# Side-chain changes in a minibinder against tryptophan synthase

The site on this tryptophan synthase from Geovibrionaceae posed a problem of mixed chemistry. Aromatic, aliphatic and proline side chains lay among acidic residues, arginines and loop backbone, so a binder had to cover nonpolar surface while accommodating nearby charges and hydrogen-bonding groups.

Target sequence: MKGFYIVGGYPDREKFRECLFAVAENGFEFIEIGIPFSEPVADGPVISEAIHKAVANGVNIAEIMNDVREMKEKYPEIKAIVMTYANIINGYGEKAFSEAFGDILDGVIIPDVPTRMHFWMQERGLIIPIVPFVTPISRPLDIEDLKSVKTPFIYYISIMGVTGSDTKSSGADNGVLAGQLTGNPVITGFGIRTPQDAKNALDSTGGFVIGTEAVKRQGEPAELINYIEQFASL

Starting 84-residue minibinder: SSIKEIIKVLKKIAKKSAKNGKYKEAAFFNDIAELLKDVEVTSKAIEKELRKYLKKLEKIAESGDIDLEDLQAILIAILYLLFQ

Predicted complex (target, then binder):
């Protein structure tokens, strides 16, 4: 399962659209879209700066969602995922957010909400599937509990290698275990930069997402297109 | 800096985890601490958010029973903030 993260409306609507359609046209399975309607908190410096510039240019979330709808109409197999934070969802209202975007979005990623708290957001009316995280320290019982979760995929956070001479770690890889115990697709995030990194993730969990390297290239969509094409045949 | 203080708290949590026989957890927290050593933060907005997460980490480090899901969510948010 192969996908990319890009910032909505960045650097402008036309360039965002070029990037969005390029990911879909190359046959990638999902796209994760950062929504620039908040302060860029809990994003890396590259992604935070992109969100700031998009907000300064007066980006409209309705325009972003219309662009995503148009893309999904042309490429109906691609999954659209929004990345945002608890305060943004809470400010919008869980039910209102679902009413506004539930026909477009296949999932939402909410990095600052622990999995056990997803139930309360769902009780408040968030019907868009919430993507759960698995980490190297997730317990097998916590992973197994994800079997009942409706999600397009589980997001496995690997610790990008400090590839020392001594990688003693790691009994069963929790990303692999998540797929085995739940039957859900799993994607590996953080630190995926090169086709070799992506191939390693595909051979392990069966999926990847690339964020920072894609956002770096959004300013020149031809550069993003050249970059993502390296991953299309993997 | 908030990064240096986060590293200190993570090492404290790692040490506590190791004393309790939770070696996989201790290794993970130390790996994150090592990853953060090379991070330089120049944004005032990012620094402000890191202080928010630092306060949450300190509260967890002082508790007698570490809530792993809360700790993981804080660490995931920090990783998104610095590396995604």
């Amino acid at each position: 399962m192969k996908g990319f993260y890009i910032v909505g409306g960045y650097p402008d609507r036309e360039k965002f659209r070029e990037c969005l359609f390029a990911v879909a046209e190359n046959g990638f399975e999902f796209i994760e879209i950062g929504i620039p309607f908040s302060e860029p908190v809990a994003d890396g410096p590259v992604i935070s700066e992109a969100i700031h510039k998009a907000v300064a240019n007066g980006v409209n979330i309705a325009e972003i969602m219309n662009d995503v709808r148009e893309m999904k109409e042309k490429y109906p197999e691609i999954k659209a995922i929004v990345m945002t934070y608890a305060n943004i969802i809470n400010g919008y209202g869980e039910k209102a957010f679902s009413e506004a975007f539930g026909d477009i979005l296949d999932g939402v990623i909410i990095p600052d909400v622990p999995t056990r708290m997803h139930f309360w957001m769902q009780e408040r009316g968030l019907i868009i599937p919430i993507v759960p995280f698995v980490t190297p320290i997730s317990r097998p019982l916590d992973i197994e509990d994800l079997k009942s979760v409706k999600t397009p995929f589980i997001y496995y956070i690997s610790i990008m290698g400090v590839t020392g001479s001594d990688t003693k770690s790691s009994g069963a890889d929790n990303g692999v275990l998540a797929g085995q115990l739940t039957g859900n697709p799993v994607i590996t995030g953080f630190g995926i930069r090169t086709p070799q990194d992506a191939k390693n993730a595909l051979d392990s969990t069966g999926g990847f997402v690339i964020g920072t390297e894609a956002v770096k290239r959004q300013g020149e969509p031809a550069e993003l297109i050249n970059y993502i094409e390296q991953f299309a045949s993997l | 800096s908030s990064i240096k203080e986060i590293i200190k708290v993570l090492k404290k949590i790692a040490k506590k985890s190791a004393k309790n026989g939770k070696y996989k957890e201790a290794a993970f927290f130390n790996d994150i601490a090592e990853l953060l050593k090379d991070v330089e933060v120049t944004s005032k907005a990012i620094e402000k958010e890191l202080r928010k997460y630092l306060k949450k980490l300190e509260k967890i480090a002082e508790s007698g029973d570490i809530d792993l899901e809360d700790l993981q969510a804080i660490l995931i948010a920090i990783l998104y903030l610095l590396f995604q």

All structures and binding effects described here were computed, and experiments would be needed to confirm them. Each variant was built on and compared with the baseline, the leading design at that point. All changes were in the binder.

## A73V and L79I

The bottom line on A73V with L79I was much poorer predicted binding. In binder helix 4, Ala73 had rested against target Pro114 and Leu79 against target Phe190. The variant could not be placed reliably, so its contacts were unknown. Both new side chains were β-branched, which can strain a helix or crowd a close fit, but neither could be singled out.

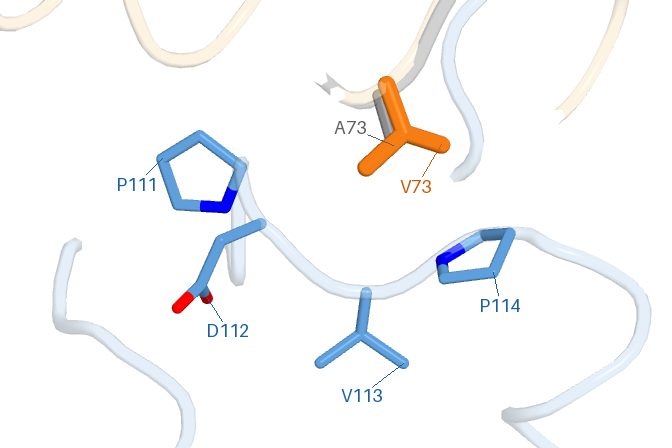
A73V near target Asp112 and Pro114, with the old side chain gray, the new one orange and target residues blue. Throughout, dashed lines are the polar contacts of just the one model drawn; the text follows the consensus of the predictions, so the two can differ.

## Y80H and F83Y

Per the model, Y80H with F83Y probably impaired recognition of the target. Binder Tyr80 had occupied a largely hydrophobic pocket and hydrogen-bonded to target Glu32 and Gly44. His80 still touched target Met83, Pro111, Phe133 and Tyr155 but made neither bond. Binder Tyr83 stayed against target Phe190, lost the backbone hydrogen bond to Thr212, and the binder shifted. The smaller, more polar histidine may have suited the pocket poorly.

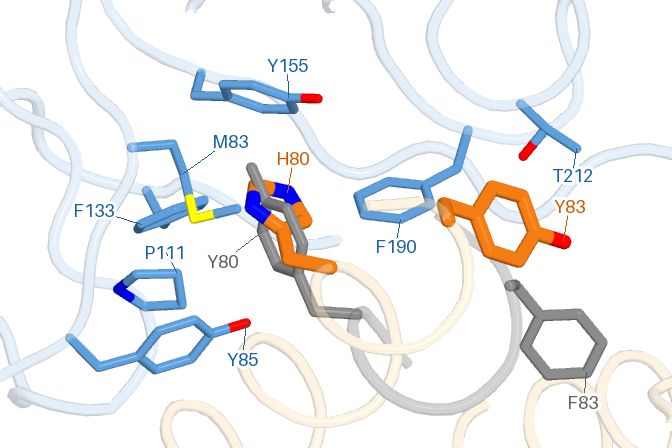
Y80H and F83Y among target Met83, Phe133, Tyr155, Phe190 and Thr212.

## A73M

As a result of A73M, predicted affinity fell. Methionine retained the contact with target Pro114 and reached Asp112, while binder Tyr80 lost its bond to target Glu32. Together with the valine variant, this suggested little room at position 73.

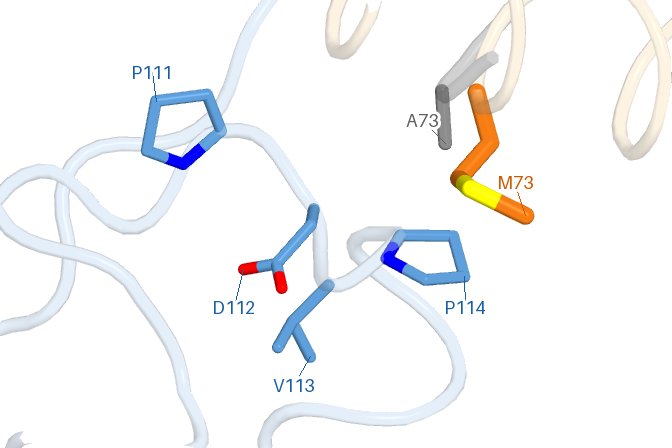
A73M beside target Asp112 and Pro114.

## K22E and L68R

For K22E with L68R, the computed verdict was improved binding, and the pair became the baseline. Lys22, in a binder loop, had sat near the like charge of target Arg139; Glu22 made no persistent contact. In helix 4, Leu68 had only grazed target Ile137 and Arg139, whereas Arg68 lay against both and hydrogen-bonded to the Ile137 backbone. The binder shifted, bringing its Leu71 onto Ile137 and Phe28 onto target Thr135. These contacts and the removal of Lys22 plausibly outweighed placing two arginines together.

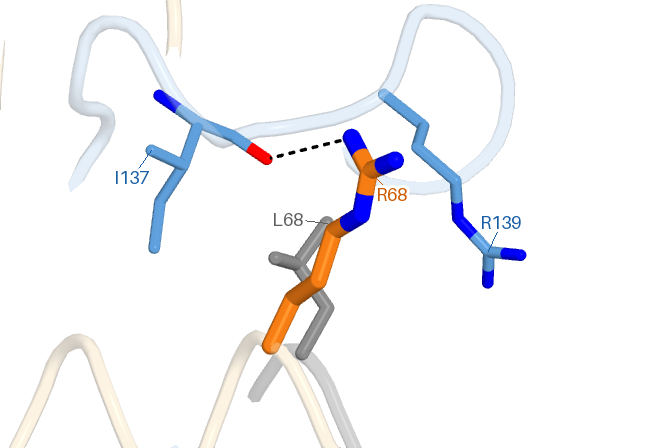
L68R beside target Ile137 and Arg139.

## A77V

The model indicated that A77V probably left recognition about the same, and it was not retained. Ala77, in helix 4, had touched target Pro111 and Asp112; valine touched only Asp112. As the binder shifted, its Gln72 and Tyr80 gained hydrogen bonds while Glu69 lost its salt bridge to target Arg116, effects that may have cancelled.

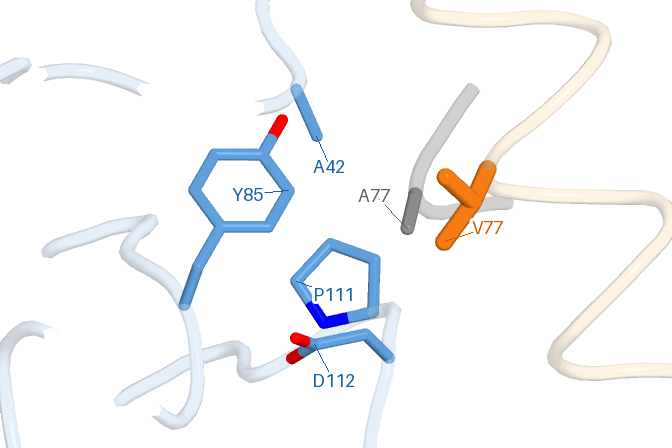
A77V near target Pro111 and Asp112.

## D31A and Y80F

With D31A and Y80F, predicted affinity rose, and both entered the baseline. In helix 2, Ala31 maintained the contact with target Ile159 without holding a charge against it. Phe80 gave up tyrosine's hydrogen bond to target Glu32, but gained contacts with Tyr155 and Ile157 and a backbone bond to Gly44. Both changes removed polar groups from nonpolar surroundings, a likely benefit whose division between them was unresolved.

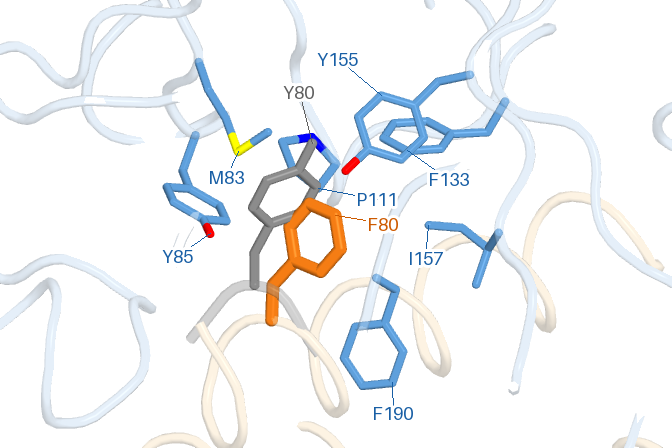
Y80F among target Met83, Pro111, Phe133, Tyr155, Ile157 and Phe190.

## Q72H and L81I

The net result of Q72H with L81I was poorer predicted binding. Gln72, in helix 4, had hydrogen-bonded to target Phe133, Thr135 and Ser138. Histidine touched Ile137 and Ser138 but formed none of those bonds. Binder Ile81 reproduced leucine's contacts with target Ala42 and Gly44, making position 72 the likelier cause.

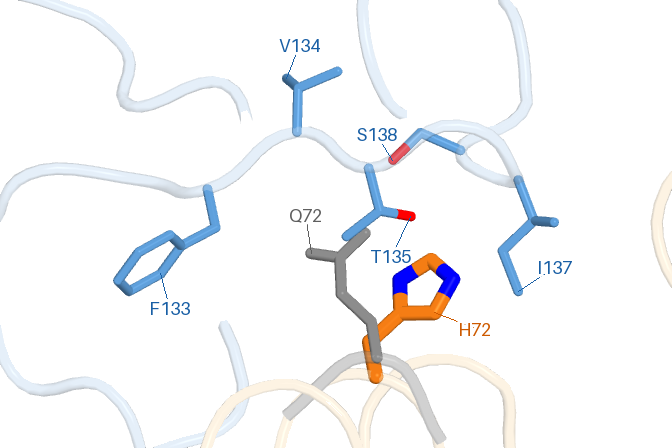
Q72H beside target Phe133, Thr135, Ile137 and Ser138.

## K24M and R68Y

According to the model, K24M with R68Y probably weakened recognition. Lys24, in helix 2, had touched target Pro136 and hydrogen-bonded to Asn174; methionine met Thr167 instead. Binder Tyr68 only skimmed target Ile137 and Arg139, without arginine's bond to the backbone. New salt bridges elsewhere apparently failed to compensate.

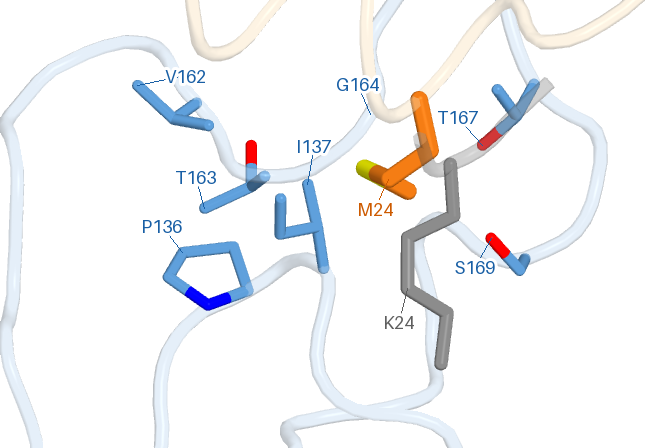
K24M near target Pro136 and Thr167.

## D70E

As a result of D70E, predicted affinity was gained, and the change joined the baseline. Asp70, in helix 4, had formed a salt bridge with target Arg116, whereas the longer glutamate only brushed Pro114 and Arg116. Binder Glu69 took up the salt bridge, and Leu81 gained a backbone hydrogen bond to target Ala42. The benefit therefore appeared indirect.

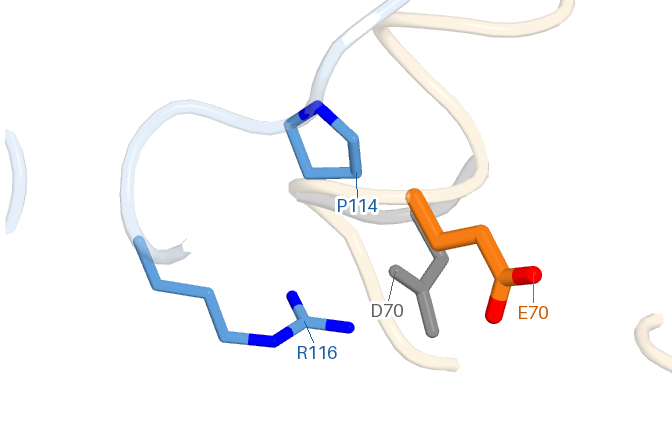
D70E near target Pro114 and Arg116.

## Q84H

The bottom line on Q84H was poorer predicted binding. The binder's C-terminal Gln84 had made a backbone hydrogen bond with target Ile47. Histidine replaced this with contacts to Tyr5, Ile47 and Met83 and a bond to Thr212. Farther away, binder Arg68 lost its packing against target Ile137, and Gln72 its bonds to the target backbone. Accommodating the ring may have unsettled helix 4.

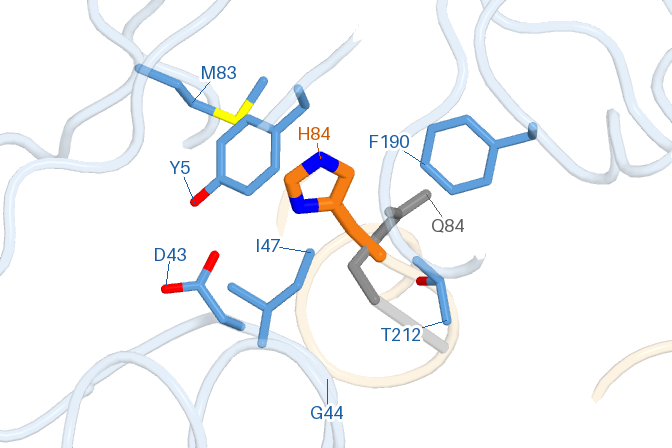
Q84H among target Tyr5, Ile47, Met83 and Thr212.

## K48R and Q84H

Per the model, K48R with Q84H probably impaired recognition. Position 48, in helix 3, had no lasting target contact with either side chain. His84 again lacked the backbone bond to target Ile47, this time bonding to Asp43, and binder Arg68 again lost its packing against Ile137. The outcome resembled that of Q84H alone.

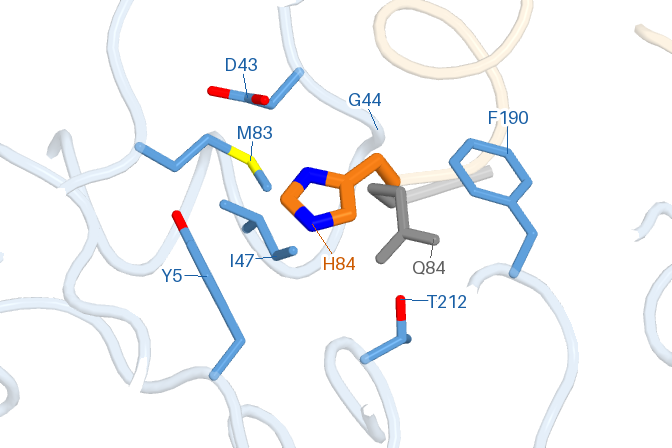
Q84H near target Tyr5, Asp43, Ile47 and Met83.

## E25D and Q84H

Following E25D with Q84H, predicted affinity declined. In helix 2, Asp25 touched target Ile137 as glutamate had. His84 exchanged the Ile47 bond for bonds to target Asp43 and Gly44 and also reached Phe190, yet the losses at binder Arg68 and Gln72 recurred. Extra terminal contacts seemingly did not repay them.

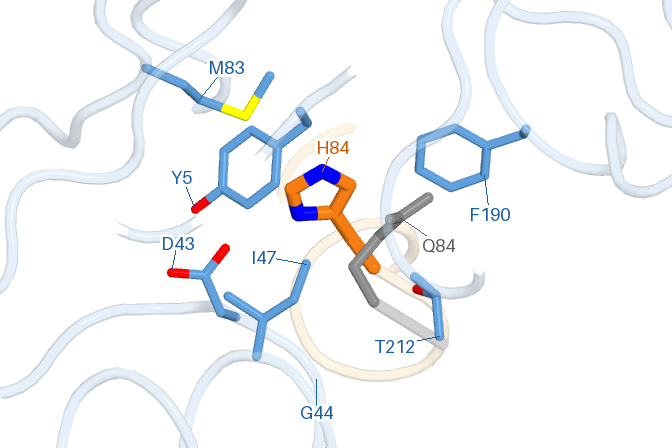
Q84H near target Asp43, Gly44, Ile47 and Phe190.

## R68Q

For R68Q, the computed verdict was much poorer binding. Glutamine removed the like-charge pairing with target Arg139, but hardly reached Ile137 and made no bond to its backbone. Binder Phe28, Leu71 and Gln72 also lost contacts along the same target loop. This single change suggested that arginine's reach and hydrogen bond helped seat its neighbours.

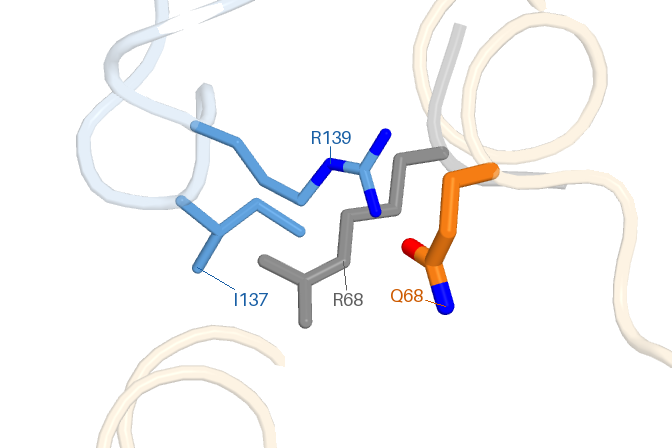
R68Q beside target Ile137 and Arg139.

## E69Q and Q84H

The model suggested that E69Q with Q84H probably left recognition intact, and the baseline was kept. In helix 4, Gln69 surrendered the salt bridge to target Arg116 but kept the bond to its backbone, and turned a like-charge approach to Asp142 into a hydrogen bond. His84 again traded the Ile47 bond for one to target Asp43. Since Q84H alone was unfavorable, E69Q may have offset it, although E69Q was never tested singly.

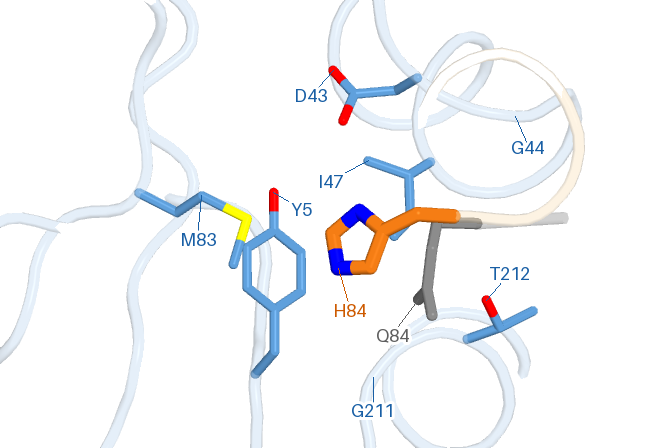
Q84H near target Tyr5, Asp43, Ile47 and Met83.

## E25N and A31L

As a result of E25N with A31L, predicted affinity dropped. Binder Asn25 still touched target Ile137, and Leu31 extended beyond Ile159 to Val162. However, binder Phe28 left target Thr135 and Gln72 lost its bonds to the target backbone. Leucine's bulk may have displaced them, though an effect of the lost charge at position 25 could not be excluded.

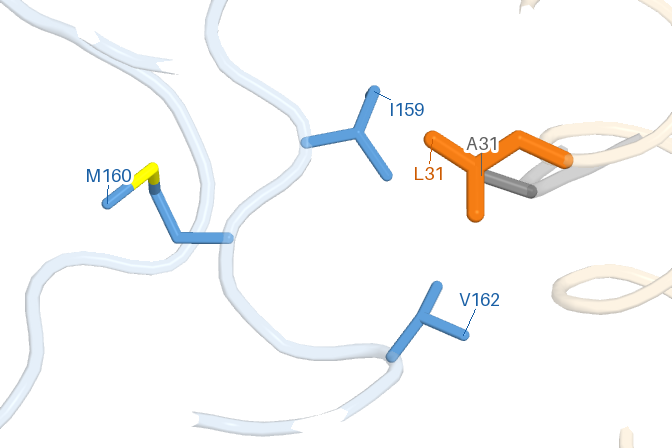
A31L beside target Ile159 and Val162.

## E70D and Q72M

The net result of E70D with Q72M was poorer predicted binding. Binder Asp70 regained its salt bridge to target Arg116, reversing a favorable change. Met72 lay against target Thr135 and Ile137 but made none of glutamine's hydrogen bonds. Both changes plausibly contributed.

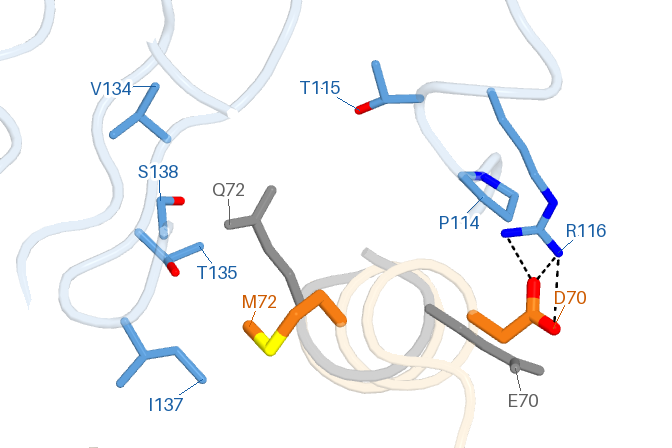
E70D and Q72M near target Arg116, Thr135, Ile137 and Ser138.

## Final design

The best design carried K22E, D31A, L68R, D70E and Y80F. It was predicted to bind far better than the starting design, with a confidently modelled interface.

Final sequence: SSIKEIIKVLKKIAKKSAKNGEYKEAAFFNAIAELLKDVEVTSKAIEKELRKYLKKLEKIAESGDIDREELQAILIAILFLLFQ

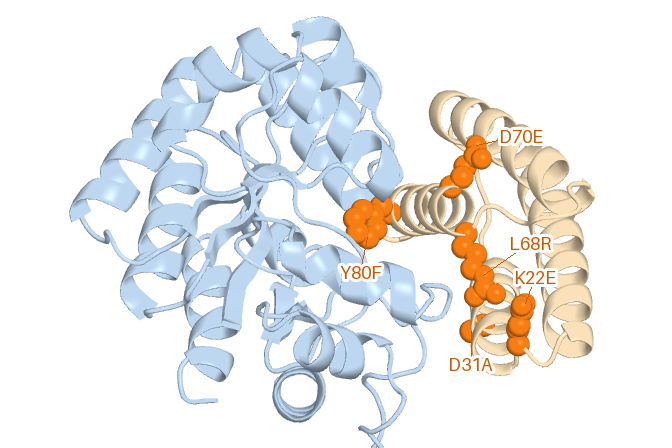
The final complex, with the target pale blue, the binder pale orange and side chains differing from the start as orange spheres.

## What the target wanted from a binder

The predictions favored a nonpolar helix 4 face, with Ile76, Leu79, Phe80 and Phe83 covering the region around target Pro111, Phe133, Ile157 and Phe190. Helix 2 supported it through Phe28, Phe29, Leu35 and a small, neutral Ala31 along target Ile137 and Ile159. At the target loop from Phe133 to Arg139, they favored side chains able to both pack and hydrogen-bond: Gln72 and, most clearly, Arg68. Glutamate was preferred over aspartate at binder position 70, and alanine at 73, while 77 tolerated valine.

The predictions disfavored shortening Arg68, enlarging Ala73 and introducing His84 on its own. Paired changes also cautioned against replacing Gln72, placing histidine at 80 or adding bulk at 31. Added contacts were generally not predicted to help when they cost the binder its hold on the loop around target Ile137.